# Reading a charged helical surface: a nanobody against dynein light chain

A surface that mixes charged and nonpolar side chains poses a problem of compensation. Covering it strips water from charged groups, a cost that must be repaid through salt bridges, hydrogen bonds and close packing. Here the surface belongs to a dynein light chain from the ciliate class Oligohymenophorea, and the binder is a 113-residue nanobody. Every structure and binding outcome below is a prediction from computer models of the pair, not a measurement.

Target sequence: MENKDDRNKISVKGLDMTTDMEADAYEIALKALDRFSIEKDMAQYIKNEFDRLHEKYWHCIVGKQFGSSVTHDSKHYIYFYIGEMSFLLYRFG

Starting nanobody: QVQLQESGGGLVQAGGSLRLSCAASGNPSNLLLLGWYRQAPGKEREFVAAILINGRANYADSVKGRFTISRDNAKNTVYLQMNSLKPEDTAVYYCASRNGAYWGQGTQVTVSS

Predicted starting complex, target first:
Amino acid sequence: MENKDDRNKISVKGLDMTTDMEADAYEIALKALDRFSIEKDMAQYIKNEFDRLHEKYWHCIVGKQFGSSVTHDSKHYIYFYIGEMSFLLYRFG
Amino acid sequence: QVQLQESGGGLVQAGGSLRLSCAASGNPSNLLLLGWYRQAPGKEREFVAAILINGRANYADSVKGRFTISRDNAKNTVYLQMNSLKPEDTAVYYCASRNGAYWGQGTQVTVSS
């Protein structure tokens, strides 16, 4: 947590997503971390941006520690960390 | 803002190899996905290969198995190793970011038969 070199390190834990969409996920998550301090606000920002850039409906969960199990559309799922913050982003519905 | 500068193009015989380089600089968020496109005379610019900051890559079917994209994040440099070159690979090769939001000037690759 105290290592500044690790703050923006991206680590992927689950992936079913095109390379272009994956790049969007990282860019938008980094912007969320820069602009907001509350995880709910980060999640809302990321979900809204993905709804705008890609077909609806997206869901996003942001937090340092959580378990998850979700159903997602094919090619519309990513679970990743930036530093110690984890991001679950997927489309379903 | 992003600056992209290609190098390594030239004339090579069919079956030969070339290695292209792309030196990138600018806002780190614009360097998360970098790639190579090419444009032959009279043709539309076409995708060749792309690589994410984490090393994950994808390729056009026409180059798969012959070309390898790689990157050195410490140097912000992306490479395209082109092997088993064919006359149809003749084109101007462009380094690009994020679906072509930023482009380099291009480097000419000419493959003679």
């Amino acid at each position: 947590m105290e290592n500044k070199d690790d703050r923006n390190k991206i680590s992927v834990k689950g992936l079913d997503m095109t390379t272009d969409m994956e790049a969007d996920a990282y860019e938008i998550a980094l912007k969320a971390l820069d602009r907001f301090s509350i995880e709910k606000d980060m999640a809302q920002y990321i979900k809204n941006e993905f709804d705008r850039l890609h077909e609806k409906y997206w869901h996003c969960i942001v937090g340092k520690q959580f378990g998850s199990s979700v159903t997602h559309d094919s090619k519309h799922y990513i679970y990743f960390y930036i530093g110690e913050m984890s991001f679950l982003l997927y489309r379903f519905g | 803002q992003v600056q992209l500068q290609e190098s390594g193009g030239g004339l090579v015989q069919a079956g030969g190899s070339l290695r292209l380089s792309c030196a990138a600089s600018g806002n780190p968020s614009n360097l998360l996905l970098l790639g190579w496109y090419r444009q032959a005379p009279g043709k539309e610019r076409e995708f060749v290969a792309a690589i994410l900051i984490n090393g994950r890559a994808n390729y056009a079917d026409s180059v798969k198995g012959r070309f390898t994209i790689s990157r050195d994040n410490a140097k912000n440099t992306v490479y395209l190793q082109m092997n088993s070159l064919k006359p149809e690979d003749t084109a101007v090769y462009y380094c690009a970011s994020r679906n072509g939001a930023y482009w380099g000037q291009g480097t000419q690759v000419t493959v003679s038969s």

Residues are numbered sequentially along each chain, without an antibody numbering scheme. The site centers on the target's helical stretch from T19 to K31, with strand residues alongside. Each trial makes one mutation in the parent sequence, the best design up to that point.

## Trial 1: L33R

Binder L33, in the CDR1 loop, only grazes target T19, D20 and A23. Replacing it with arginine is predicted to destabilize the complex. No reliable binding pose emerges, so the new contacts are unknown. A long, charged side chain may fit poorly here despite the nearby aspartate.

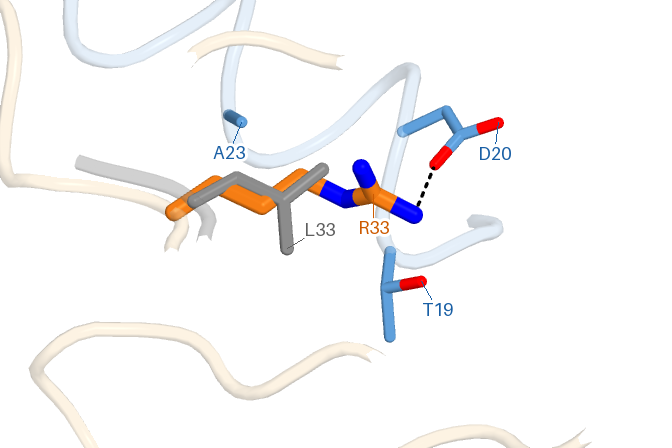
L33R beside target T19, D20 and A23, with the old side chain in gray, the new one in orange and target residues in blue. Each close-up shows one of several predicted models, with close polar atoms joined by dashes; the text goes by what most predictions agree on, which may be fewer bonds.

## Trial 2: L52K

In CDR2, binder L52 rests against target T19, E22 and A23. The lysine variant ranks worse, and its placement on the target is uncertain. Leucine probably suits the methyl and methylene groups of this patch better than a charge that needs solvation.

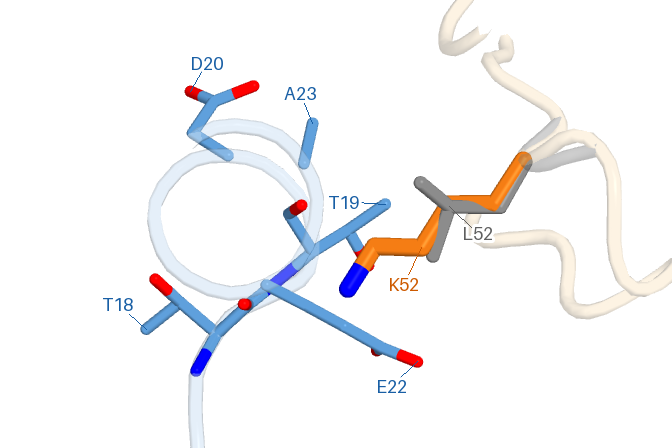
L52K, overlaid on the parent's pose, near target T19, E22 and A23.

## Trial 3: R98K

Binder R98, in CDR3, forms salt bridges with target D24 and E27. Lysine is predicted to stabilize the complex, and R98K enters the parent sequence. K98 keeps the bridge to D24 and lies against D20 and A23, though it lacks the bridge to E27 in this model. Its slimmer tip may fit the helix more closely while preserving the charge.

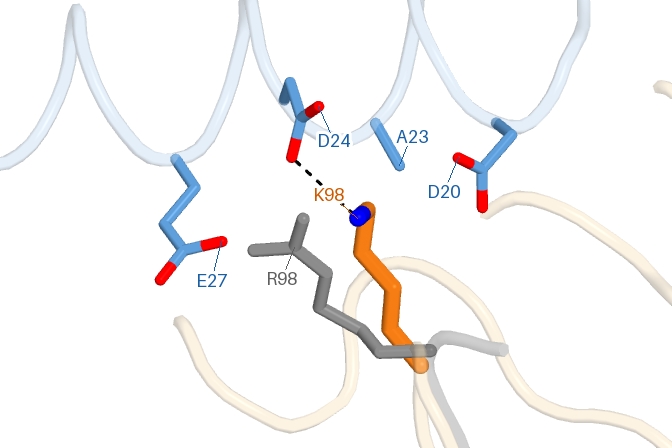
R98K with target D20, A23, D24 and E27.

## Trial 4: N58F

The CDR2 residue N58 donates or accepts a hydrogen bond with target T19. With phenylalanine here, the design ranks worse and has no dependable pose. The ring cannot replace that bond, and its bulk may add to the cost.

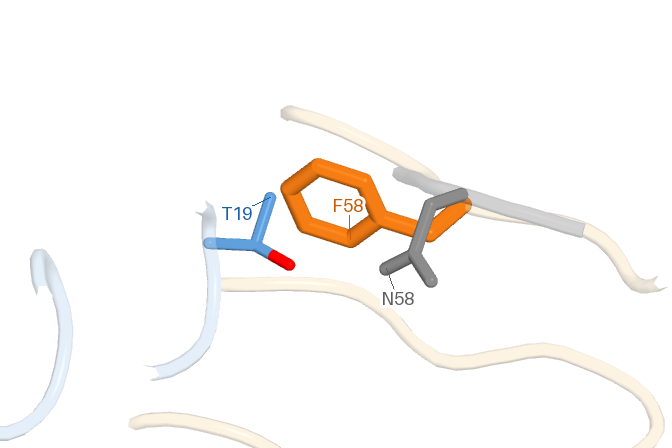
N58F, overlaid on the parent's pose, beside target T19.

## Trial 5: R56T

Binder R56, also in CDR2, contacts target L15 and T19, hydrogen-bonds to the M17 backbone and forms a salt bridge with E22. Threonine is predicted to destabilize the complex severely. The pose becomes uncertain, plausibly because a short, neutral side chain supplies neither arginine's reach nor its charge.

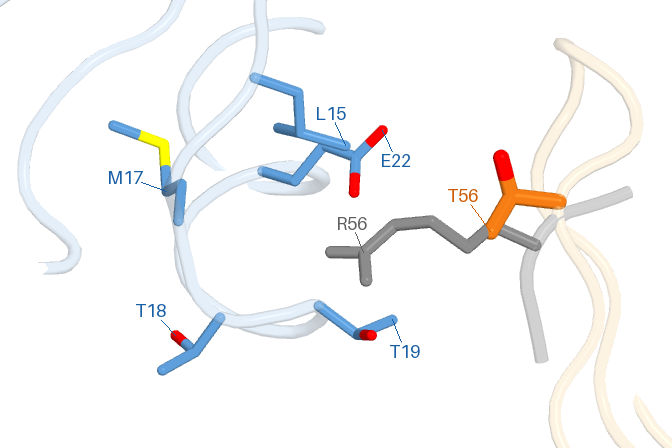
R56T with target L15, M17, T19 and E22.

## Trial 6: L33Y

In the current parent, binder L33 sits against target D20 and A23. Tyrosine leaves the ranking essentially unchanged, so leucine stays. Y33 touches only A23, suggesting that the ring is accommodated without adding useful contact.

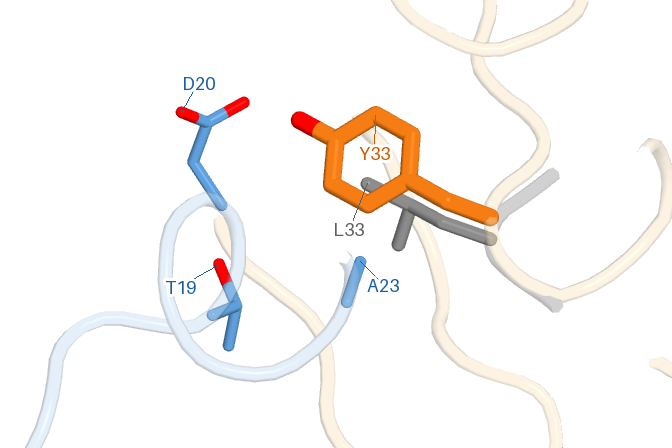
L33Y beside target T19, D20 and A23.

## Trial 7: L52R

Arginine now replaces binder L52 and its packing against target T19, E22 and A23. This variant ranks far worse and cannot be placed with confidence. Together with L52K, it suggests that the position needs nonpolar packing, for which a possible pairing with E22 is no substitute.

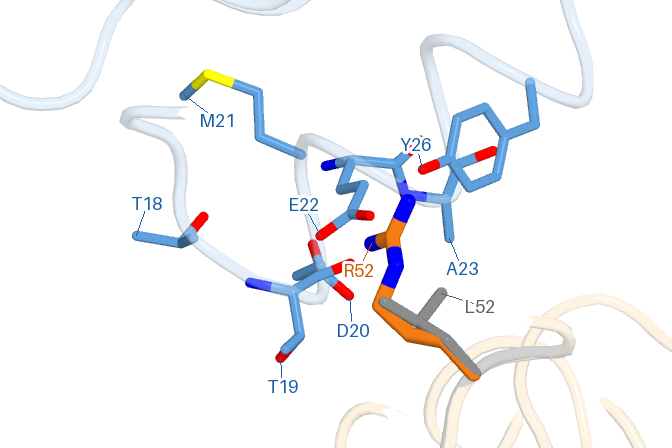
L52R, overlaid on the parent's pose, near target T19, E22, A23 and Y26.

## Trial 8: K98Y

Binder K98 lies along target D20 and A23 and pairs with D24. A change to tyrosine is predicted to destabilize the complex, and no clear pose results. Both arginine and lysine form a salt bridge here, so the missing positive charge is a likely cause.

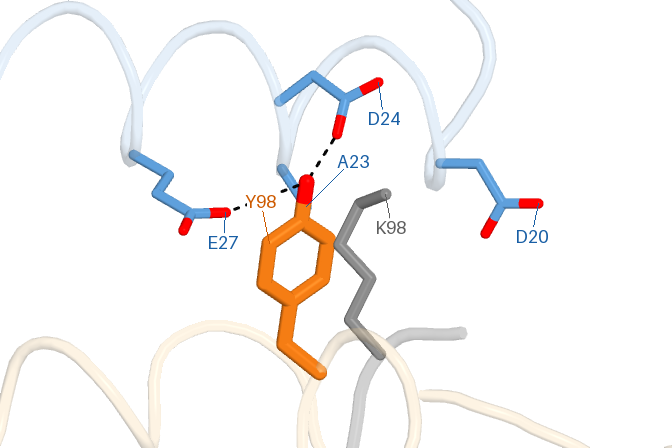
K98Y with target D20, A23, D24 and E27.

## Trial 9: L33K

Lysine takes the place of binder L33, which contacts target D20 and A23. The design ranks worse, with its pose unresolved. As with arginine, proximity to D20 seems insufficient to pay for placing a charge at this position.

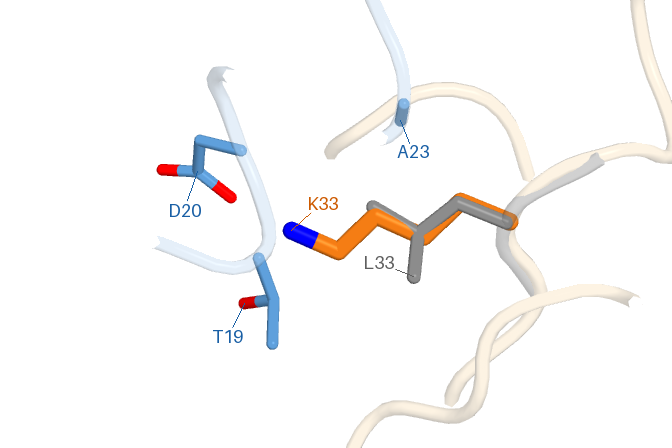
L33K beside target T19, D20 and A23.

## Trial 10: L33F

The same leucine, against target D20 and A23, becomes phenylalanine. The predicted effect is destabilizing, and the model offers no trustworthy pose. Nonpolar character alone is evidently not enough. The contacts do not explain why tyrosine is tolerated while phenylalanine is not.

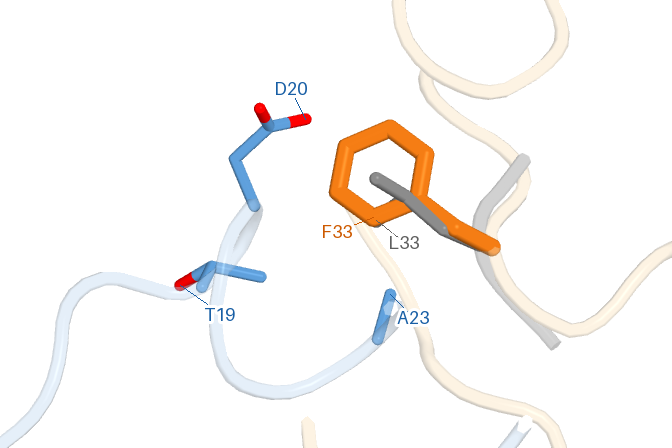
L33F beside target T19, D20 and A23.

## Trial 11: G100R

Binder G100, in CDR3, has no consistent contact with the target. Arginine is predicted to stabilize the complex greatly, and G100R joins R98K in the parent sequence. R100 forms a salt bridge with target D20, probably the main gain, since glycine has no side chain to offer that carboxylate.

The surrounding interface also shifts. Binder S29 gains packing against target E27, L33 against T19, and R56 against E22. Meanwhile binder N54 loses its hydrogen bond to E22, R56 its bond to the M17 backbone, and K98 its packing against D20.

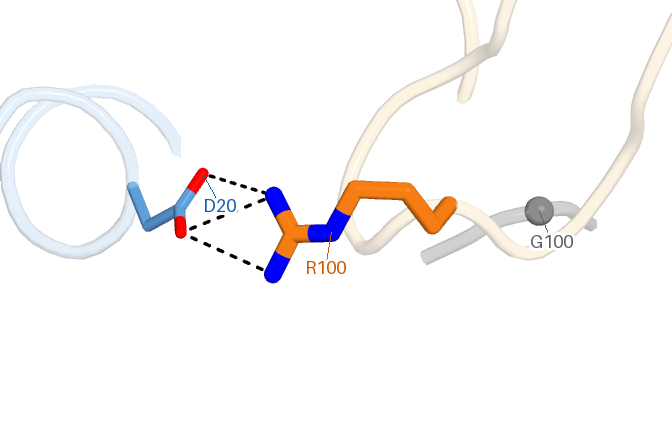
G100R with target D20.

## Trial 12: S29Y

Binder S29, in CDR1, now touches target E27. The tyrosine variant ranks better and becomes the parent sequence. Y29 retains the E27 contact and extends to K31, one helical turn farther on. Its ring likely covers the aliphatic parts of these side chains more fully than serine can.

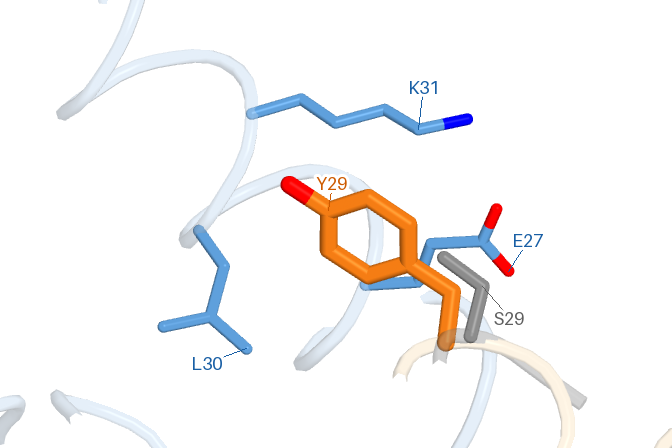
S29Y with target E27, L30 and K31.

## Trial 13: L32N

In CDR1, binder L32 nestles among target R7, Y26, E27 and L30. Asparagine ranks far worse. N32 makes only glancing contact with A23, Y26, E27 and L30, while binder K98 loses its packing against E27 and R100 its salt bridge to D20. A polar amide probably suits this largely nonpolar niche poorly, and the distant losses suggest that leucine helps seat the whole binder.

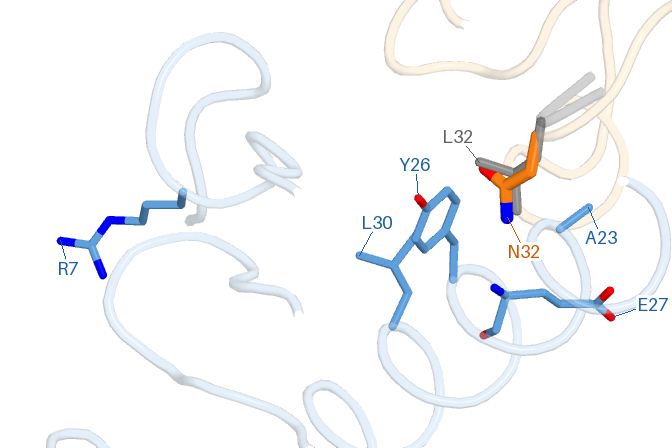
L32N with target R7, A23, Y26, E27 and L30.

## Trial 14: I53D

Binder I53, in CDR2, leans on target R7. Aspartate is predicted to destabilize the complex sharply, leaving no well-defined pose. Although an acid could in principle pair with R7, the nonpolar contact of isoleucine appears to matter more.

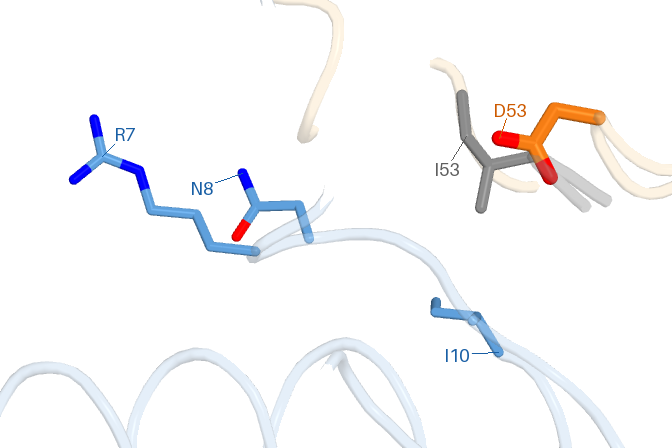
I53D with target R7, N8 and I10.

## Trial 15: R56M

In this parent, binder R56 packs against target V12, L15 and E22 and keeps its salt bridge to E22. Methionine ranks worse. M56 contacts only V12, so length without charge seems inadequate. The penalty is milder than for threonine, perhaps because some packing survives, although the two parents differ.

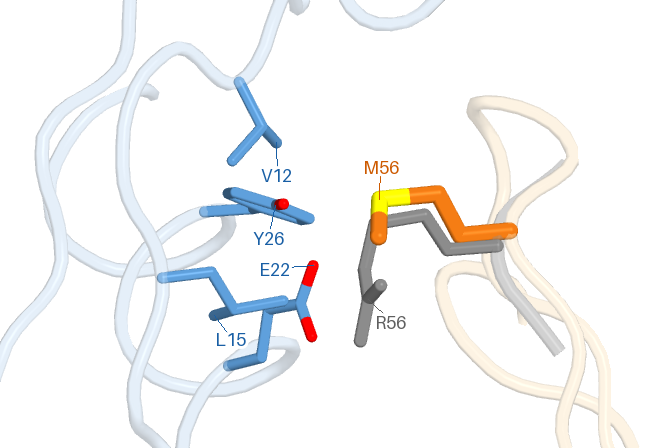
R56M with target V12, L15, E22 and Y26.

## Trial 16: I53E

Glutamate replaces binder I53 at its contact with target R7. A large destabilization is predicted, again without a reliable pose. Extra reach does not rescue the acid. Both carboxylates may suffer from lost packing and from bringing negative charge toward an already acidic site.

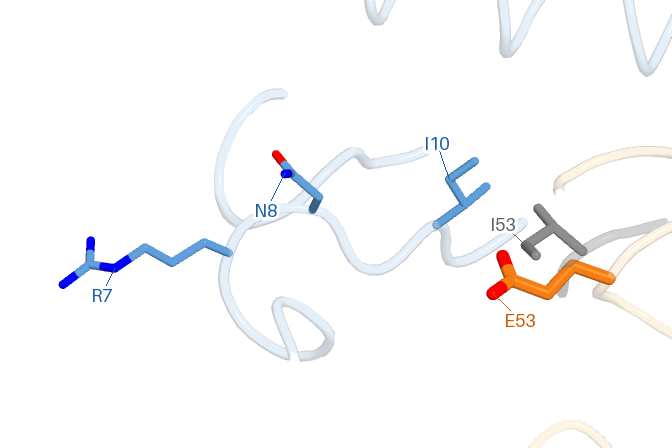
I53E with target R7, N8 and I10.

## What the target wants from a binder

The best design carries S29Y, R98K and G100R. It ranks far better than the starting nanobody, and its interface is predicted with confidence.

Final nanobody: QVQLQESGGGLVQAGGSLRLSCAASGNPYNLLLLGWYRQAPGKEREFVAAILINGRANYADSVKGRFTISRDNAKNTVYLQMNSLKPEDTAVYYCASKNRAYWGQGTQVTVSS

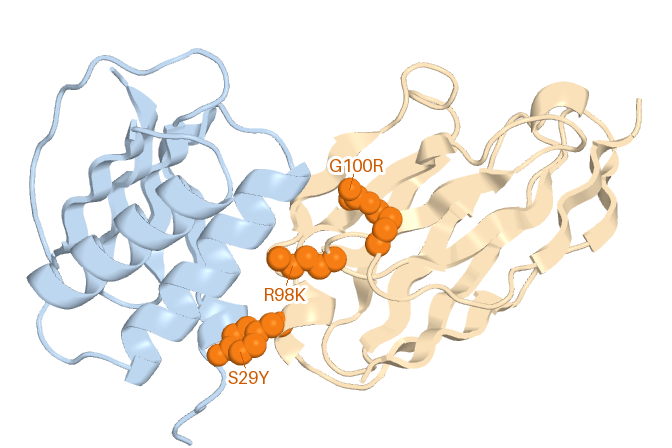
The final complex, with the target in pale blue, the binder in pale orange and side chains that differ from the start as orange spheres.

The predictions favor positive side chains at particular positions facing the target's acids. Binder R56 pairs with E22, R100 with D20, and K98 with D24 and, in the final model, E27. Lysine is preferred to arginine at position 98, and the neutral replacements tried at 56 and 98 rank worse.

Alongside these charges, the models favor aliphatic packing: binder L32 against target R7, Y26, E27 and L30, L52 against T19, E22, A23 and Y26, and I53 against R7. Binder L33 covers T19, D20 and A23, with tyrosine the only tolerated alternative among those tried. Binder Y29 extends the interface over E27 and K31. The backbone of binder P28 hydrogen-bonds to target R7, and binder N54 to Y26, though neither position is tested.

The changes to avoid, by these predictions, are positive charges at binder positions 33 and 52, acids at 53, asparagine at 32, and phenylalanine at 33 or 58. An opposite charge nearby is not sufficient reason to mutate a packing residue. Here, added charge is favored at a position that previously made no steady contact, with the aliphatic contacts left in place.